# Shaping a minibinder for D-galactarate dehydratase

The target was D-galactarate dehydratase from Boseongicola.

Target sequence: MRCGFGLVFAVALAACTLPTEAEVEAPEAVEIAALDAPSPPPEARRADEFDTTTEEQRKAALDPAENGVLIGRAVLTLGDPGRAGFWVESELVSQASEGRIELEDGGKSIEVALLPTSGSGRISLAALRLLEVPLTAIVEVDVFENQ

Starting binder sequence: QLHLSFEEFLRIIRSLFDNLYSLLSLFGPSLDYEELLEDLEERFEKLRRLGGPSDSKKEEIVEDFRSTFRSFLKNDGPVESFEKMKDDFFKKYQ

Predicted complex (target, then binder):
């Protein structure tokens, strides 16, 4: 038995250290349940086909585990319909976190992933549907970040 | 009280153009254009109420947006021409 490839094994480990393709996917790999929904199918054409959230996710988002701390107010419009889950992009946060939004009318409040952006505030299609507002909505919200 | 810069206000208008493009592209055959236009009147009122540019400047931009989009729908414009319409709109406010 020749485990004589100790040096060759080190070279093989060097070859195993070339999974550079995974390097691009990780910077926003956050463990936020609100983002954990399948991507819509490429043939999706209706709003309900773009909303891949489950009944359990919707129920959980309507019953936030904590109130969070008010970090500001934002104006949001529909973001990328192909990006699944309940999320908000806002300049109010510098890193991905859990939070919730509350409509300025004081009516509805939902749990969302809070995602940083340098652009205008955006809200996911599933979140607009859960809030029961049109996809064309311009939503003014109070933004709360979980601690 | 939220107070938007002129640039931020225009970015909201641009996002609405992008949303309308998405709706027309994805749902066009099943869209009721009259219902869409009625819903958009509420969006136009919301834009007028947002803090930011002077009231006269906001009204100018919102009316321009409203008339531009209504004209596009009335002429049954092809979705491919939507990007040109958007670009022509924003040239006026650069």
């Amino acid at each position: 038995m020749r485990c004589g490839f100790g040096l060759v094994f080190a070279v093989a480990l060097a070859a195993c250290t070339l999974p550079t393709e995974a390097e691009v996917e990780a910077p926003e790999a956050v463990e936020i349940a609100a983002l954990d929904a399948p991507s819509p199918p490429p043939e999706a054409r209706r709003a309900d086909e773009f909303d891949t959230t489950t009944e359990e996710q919707r129920k959980a988002a309507l019953d936030p585990a904590e109130n969070g701390v008010l970090i500001g107010r934002a104006v949001l419009t529909l973001g990328d319909p192909g990006r699944a889950g309940f999320w908000v992009e806002s300049e109010l946060v510098s890193q991905a976190s859990e939070g919730r939004i509350e409509l300025e009318d004081g009516g509805k409040s939902i749990e969302v992933a809070l995602l940083p952006t340098s652009g205008s505030g955006r809200i996911s299609l599933a979140a607009l549907r859960l809030l029961e507002v049109p996809l064309t909505a311009i939503v003014e919200v109070d933004v709360f970040e979980n601690q | 009280q939220l107070h938007l810069s002129f640039e931020e206000f225009l970015r909201i208008i641009r996002s609405l153009f992008d949303n309308l493009y998405s709706l027309l592209s994805l749902f066009g055959p099943s869209l009721d254009y009259e219902e869409l236009l009625e819903d958009l009147e509420e969006r136009f009122e919301k834009l007028r109420r947002l803090g930011g540019p002077s009231d006269s400047k906001k009204e100018e931009i919102v009316e321009d947006f409203r008339s531009t989009f209504r004209s596009f729908l009335k002429n049954d414009g092809p979705v491919e021409s939507f990007e040109k319409m958007k670009d022509d709109f924003f040239k006026k406010y650069q």

Every structure here was modeled, and every binding outcome was predicted from those models rather than measured.

## The middle of the first helix

Let's begin with Leu20Thr, in the binder's first helix, where the leucine only grazed the target's Thr136. The predicted effect was negative, and the starting design remained the current lead. The model could not place this variant reliably. So faint a contact explained little, but threonine, smaller and less suited to helices, may have weakened the binder's own fold.

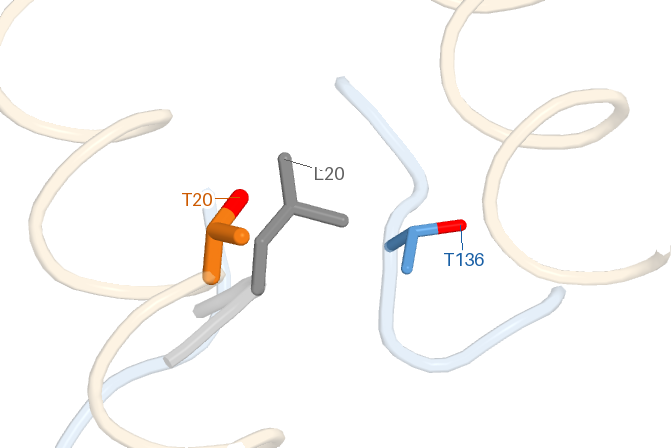
Leu20Thr beside target Thr136, with the old side chain in gray, the new one in orange and the target in blue. Only one of the repeated predictions is pictured each time, with dashes for its possible hydrogen bonds; some don't hold up in repeat predictions, and the text doesn't count them.

Ser15Asn replaced a serine that hydrogen-bonded to target Thr77. Predicted affinity rose, and this became the current lead. The asparagine lay against target Arg122 and hydrogen-bonded to it, so its longer side chain probably reached a partner that serine could not engage as well.

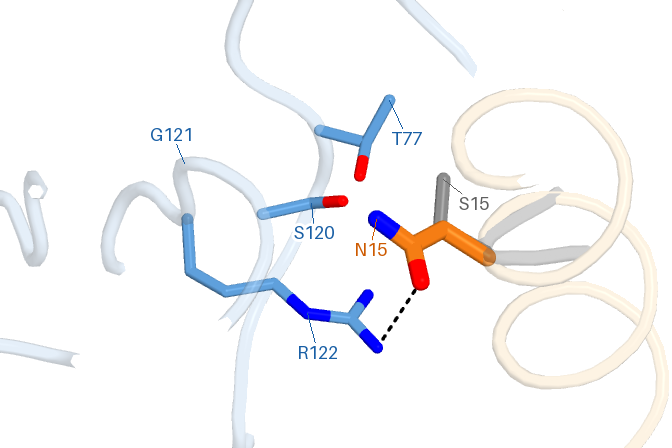
Ser15Asn with target Thr77, Ser120, Gly121 and Arg122, the old binder overlaid on the new pose.

Next came Leu16Ile+Asp18Glu. The leucine had rested on target Ile138, while the aspartate just brushed target Arg122. The pair was computed to be strongly unfavorable and was dropped. No trustworthy binding arrangement emerged. Isoleucine's branching near the backbone might have disturbed the helix, but either mutation could have been responsible.

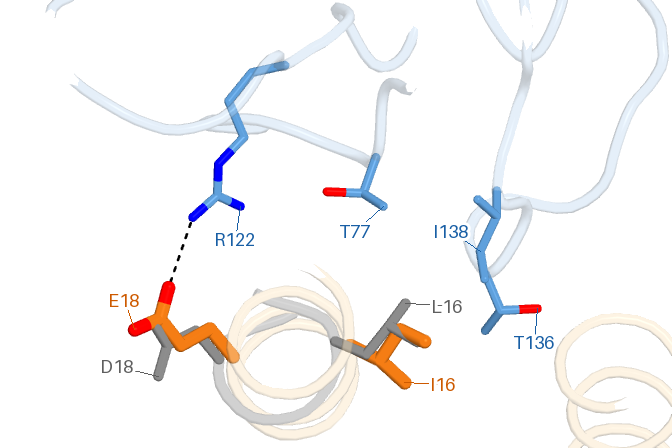
Leu16Ile+Asp18Glu with target Thr77, Arg122, Thr136 and Ile138.

## The first helix along target Leu78 and Phe50

Phe27Pro removed a ring that sat against target Arg45, Arg46, Ala47 and Phe50. By the model, this design was far less likely to bind, and Phe27 stayed. The complex could no longer be modeled with confidence. Proline offers much less nonpolar surface and lacks a backbone amide hydrogen, so it plausibly harmed both the packing and the helix.

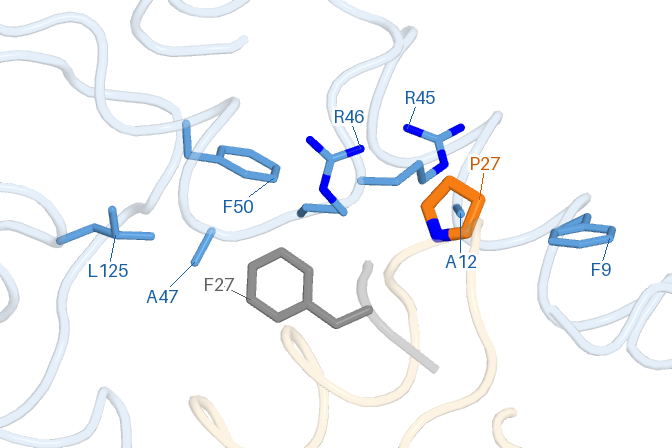
Phe27Pro overlaid on the earlier pose, with target residues including Arg45, Arg46, Ala47 and Phe50.

Asn19Ser shortened a residue that touched target Leu78 and hydrogen-bonded to both that leucine's backbone and target Arg122. The mutation was predicted to boost binding greatly, and it joined Asn15 in the current lead.

Serine kept all of those interactions. Around it, the backbone of binder Asn15 gained a hydrogen bond to target Arg122, binder Ser22 met target Pro81, and binder Leu23 met target Leu78. Binder Leu2 and Phe27 eased away from target Val75 and Arg45, respectively. Making the same bonds with a shorter side chain probably let the helix settle closer.

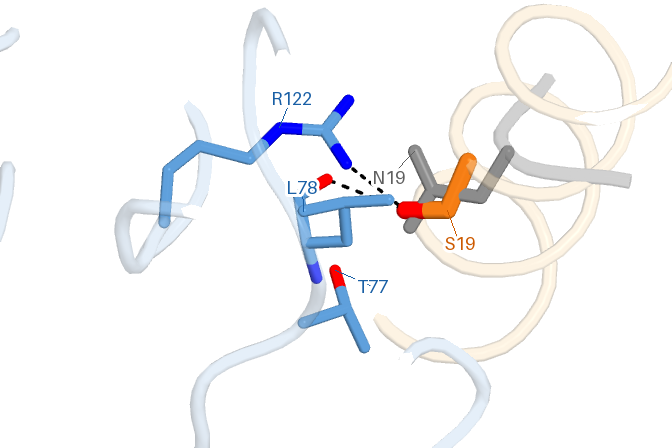
Asn19Ser with target Thr77, Leu78 and Arg122.

Phe27Tyr added a hydroxyl to the ring, which now lay against target Arg46, Ala47, Phe50 and Leu135. Predicted affinity fell sharply, so the current lead stood. The model found no convincing placement for the variant. Perhaps this largely nonpolar patch had no room for the hydroxyl, or no hydrogen-bond partner for it.

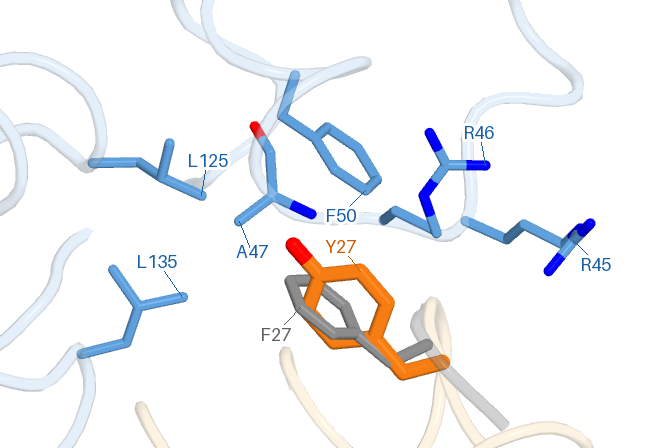
Phe27Tyr among target Arg45, Arg46, Ala47, Phe50, Leu125 and Leu135.

## The binder's loops and the flanks of its helices

Ser30Tyr+Leu40Tyr changed a loop serine that skimmed target Arg45 and a second-helix leucine with no lasting target contact. The predicted effect was negative, and neither was kept. Binder Tyr30 reached target Arg45 and Arg46, and binder Tyr40 reached target Thr136, but binder Ser19 lost its packing against target Leu78. The added bulk may have bought peripheral contacts at the center's expense.

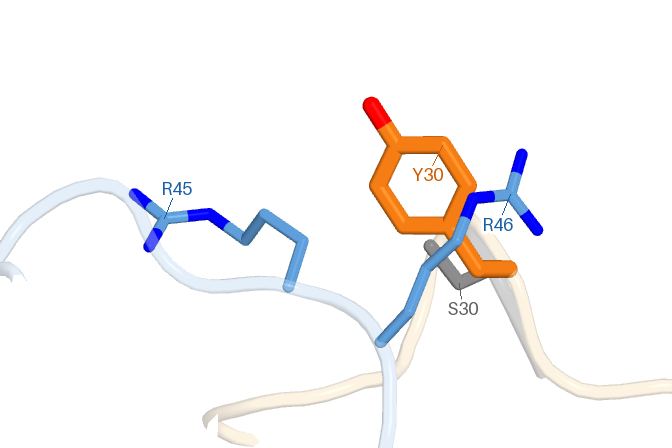
Ser30Tyr with target Arg45 and Arg46.

Near the binder's amino terminus, Leu2Ile altered a residue in glancing contact with target Val75 and Glu140. Predicted affinity was essentially unchanged, and leucine stayed. Isoleucine made no persistent contact with the target, suggesting that this position contributed little.

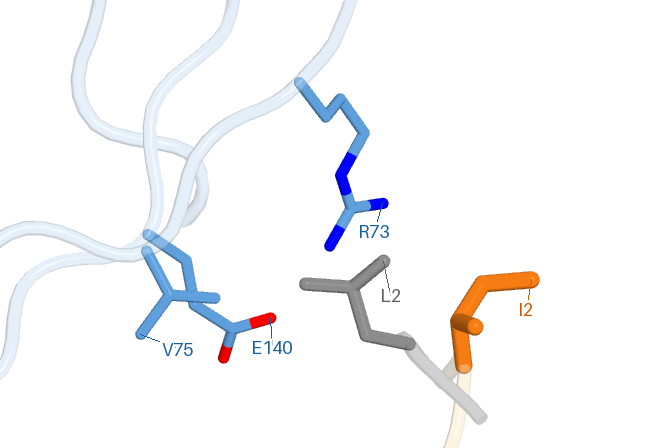
Leu2Ile with target Arg73, Val75 and Glu140.

In Leu23Phe+Arg49Tyr, the leucine had nestled against target Leu78 and Leu135, while the arginine had no regular partner on the target. The pair was computed to be about neutral and was not adopted. Binder Phe23 touched target Leu135 and Thr136, and binder Tyr49 scarcely reached target Glu140. Binder Ser19 gained a hydrogen bond to target Thr77 as binder Arg43 lost its bond to target Thr136, so gains and losses may have canceled.

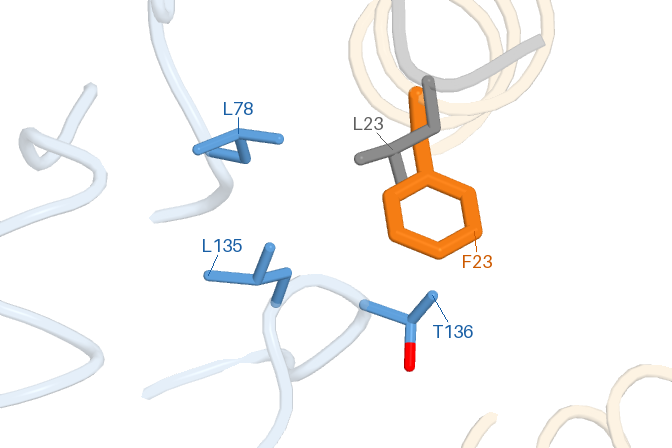
Leu23Phe with target Leu78, Leu135 and Thr136.

What about Leu23Tyr alone, replacing that same leucine against target Leu78 and Leu135? The design was about as likely to bind, by the model, and the current lead held. Tyrosine retained both partners and added target Thr136, with the same exchange of hydrogen bonds nearby, while binder Ser22 left target Pro81. The site apparently accommodated a ring without rewarding it.

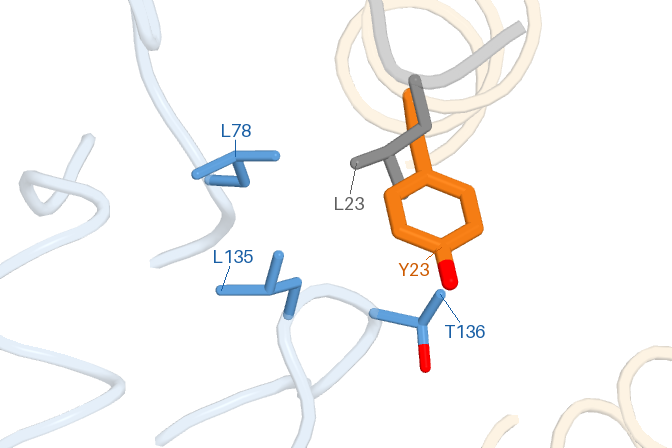
Leu23Tyr with target Leu78, Leu135 and Thr136.

Gln1Leu changed the binder's first residue, which lightly touched target Arg73. It was predicted to diminish binding and was set aside. Leucine touched that arginine just as lightly, and binder Leu16 lost contact with target Ile138. That loss had also accompanied the neutral Leu2Ile, however, so the contacts gave no clear explanation.

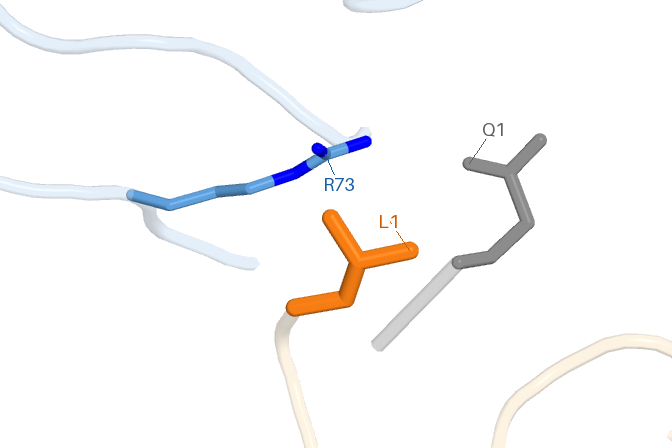
Gln1Leu with target Arg73, the old binder overlaid on the new pose.

## Around target Pro81 and Leu135

Leu23Trp+Ser30Gln enlarged both the residue lying on target Leu78 and Leu135 and the one at the edge of target Arg45. The predicted effect was strongly negative, and both were discarded. Tryptophan kept the leucine's partners, and glutamine leaned on the arginine. But binder Phe27 lost target Leu135 and picked up target Pro81, which binder Ser22 gave up. Tryptophan may have crowded its neighbors, although its effect was never separated from glutamine's.

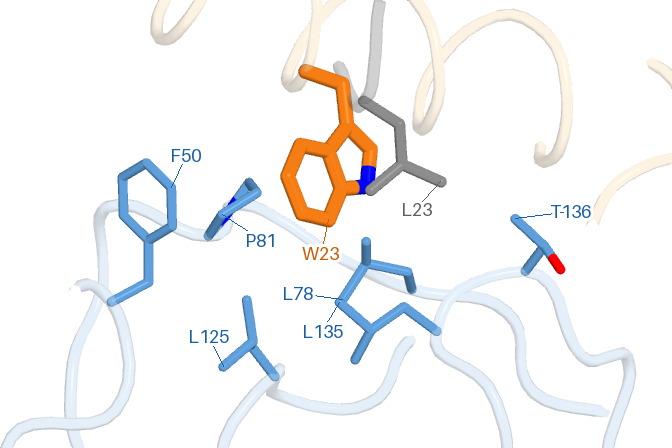
Leu23Trp with target Phe50, Leu78, Pro81, Leu125, Leu135 and Thr136.

Ser22Asp put a negative charge where serine met target Pro81. Predicted affinity hardly moved, and serine was retained. Aspartate rested on the same proline, so this contact seemed to accept either small polar side chain.

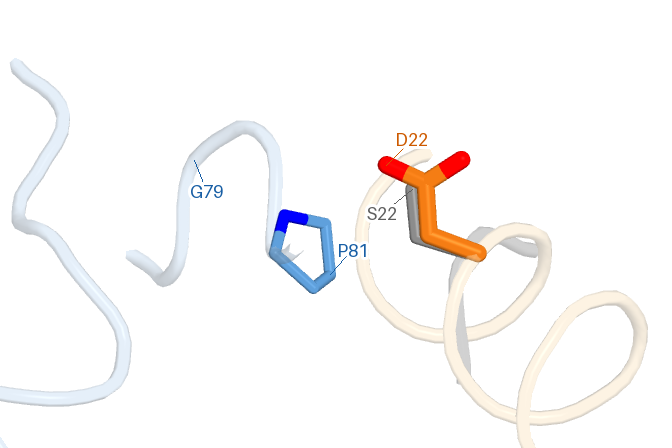
Ser22Asp with target Gly79 and Pro81.

Ile12Tyr+Leu26Phe introduced two rings, where isoleucine had touched target Val75 and leucine had spanned target Phe50 and Pro81. The combination was predicted to diminish binding substantially and went no further. Binder Tyr12 still met target Val75, but binder Phe26 held only target Pro81. Losing target Phe50 may have mattered, as may the extra bulk at binder position 12.

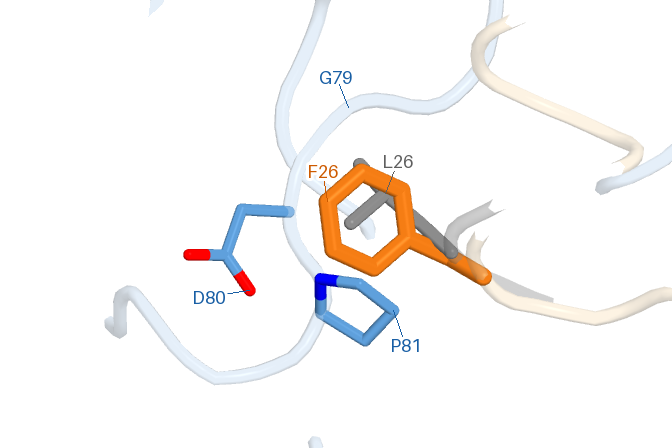
Leu26Phe with target Gly79, Asp80 and Pro81, the old binder overlaid on the new pose.

## The second helix along target Thr136

Arg43Ser+Phe69Ile changed the binder's second and third helices. The arginine had hydrogen-bonded to target Thr136 and lain across it and target Ala137, whereas the phenylalanine had no consistent target contact. The pair was computed to be favorable and became the current lead.

Binder Ser43 hydrogen-bonded to the backbone of target Thr136 and touched target Ile138, while binder Ile69 stayed out of the interface. Binder Ile12 gained contact with target Ile138 and binder Leu16 with target Thr136, although binder Asp39 lost its hydrogen bond to that threonine and some packing on target Glu140 disappeared. A short side chain may again have allowed a closer fit, but Phe69Ile could also have helped through the binder's fold.

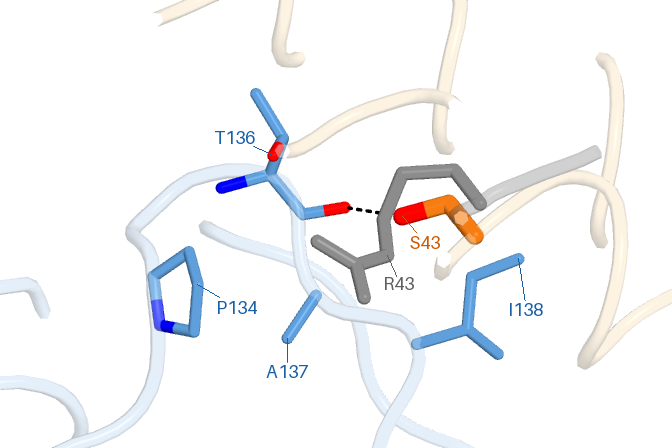
Arg43Ser with target Pro134, Thr136, Ala137 and Ile138.

## The first helix over target Phe50 and Pro81

Ser22Thr+Phe27Met replaced the serine on target Pro81 and the ring against target Arg45, Arg46, Ala47, Phe50 and Leu135. The predicted effect was negligible, leaving the current lead in place. Both new residues preserved their predecessors' contacts. Methionine, flexible and nonpolar, could presumably fill the patch in a way that proline and tyrosine could not.

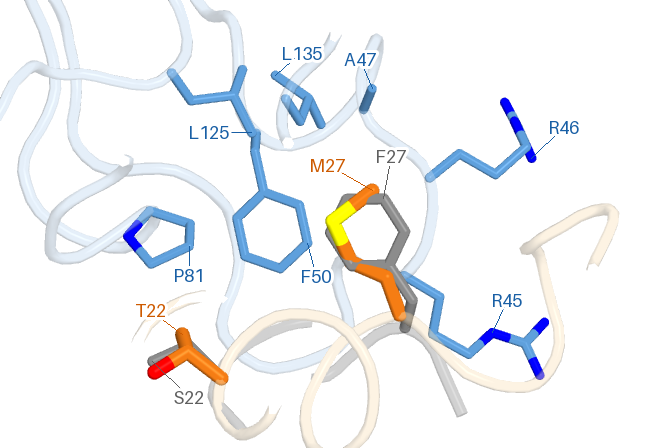
Ser22Thr+Phe27Met with target Arg45, Arg46, Ala47, Phe50, Pro81, Leu125 and Leu135.

Leu26Glu put an acid in place of the leucine bridging target Phe50 and Pro81. Predicted affinity stayed level, and the mutation was not carried forward. Glutamate kept both contacts despite lying near the like charge of target Asp80, and binder Phe27 gained target Leu125. Glutamate's methylene groups may have supplied enough of the packing.

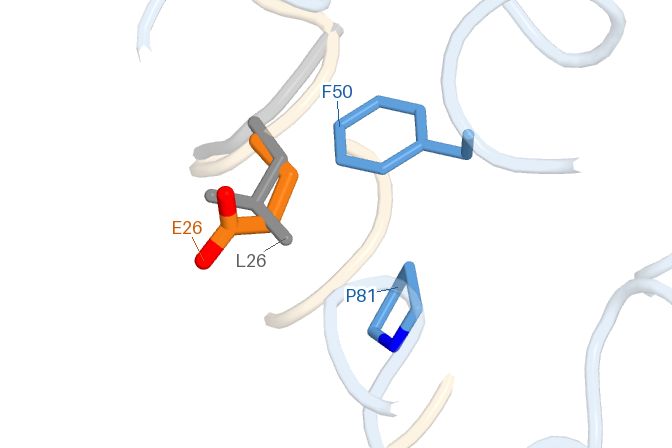
Leu26Glu with target Phe50 and Pro81.

## The whole interface

The best design overall carried Ser15Asn+Asn19Ser+Arg43Ser+Phe69Ile. Its interface was modeled confidently, and it was predicted to be far more likely to bind than the starting design.

Final binder sequence: QLHLSFEEFLRIIRNLFDSLYSLLSLFGPSLDYEELLEDLEESFEKLRRLGGPSDSKKEEIVEDFRSTIRSFLKNDGPVESFEKMKDDFFKKYQ

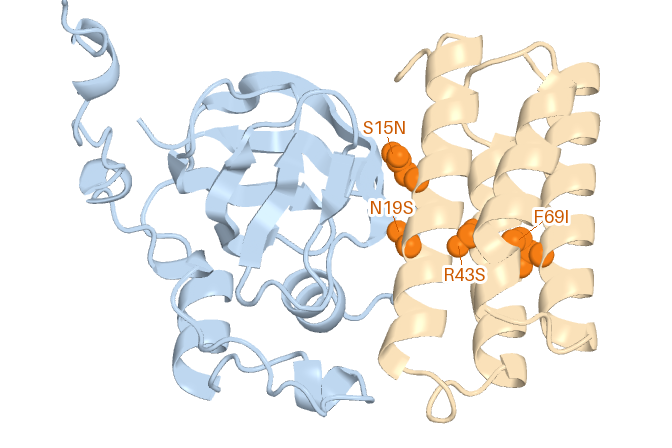
The final complex, with the target in pale blue, the binder in pale orange and the side chains that differ from the start as orange spheres.

So what did this target want? At the center, the predictions favored compact polar side chains: binder Asn15 engaging target Thr77, Ser120 and Arg122, and above all binder Ser19 bonding to target Arg122 and the backbone of target Leu78. They also favored binder Ser43 against the backbone of target Thr136, though it was tested only alongside Phe69Ile.

Around those bonds, the favored design used nonpolar packing. Binder Ile12, Leu16 and Leu47 gathered on target Ile138, binder Leu23 covered target Leu78 and Leu135, and binder Phe27 filled the patch by target Phe50, where methionine also appeared acceptable. Salt bridges joined binder Asp18 to target Arg122, and binder Lys46 to target Glu104 and Glu140, although their value was never isolated. Binder positions 2, 22, 23 and 26 allowed some variation without predicted gain.

The predictions argued against proline or tyrosine at binder position 27, threonine at 20 and leucine at 1. They also disfavored Leu16Ile+Asp18Glu and the bulkier pairs Ser30Tyr+Leu40Tyr, Leu23Trp+Ser30Gln and Ile12Tyr+Leu26Phe, without singling out either member. Overall, they favored short hydrogen-bonding side chains near the target's backbone, surrounded by nonpolar ones just large enough to fit.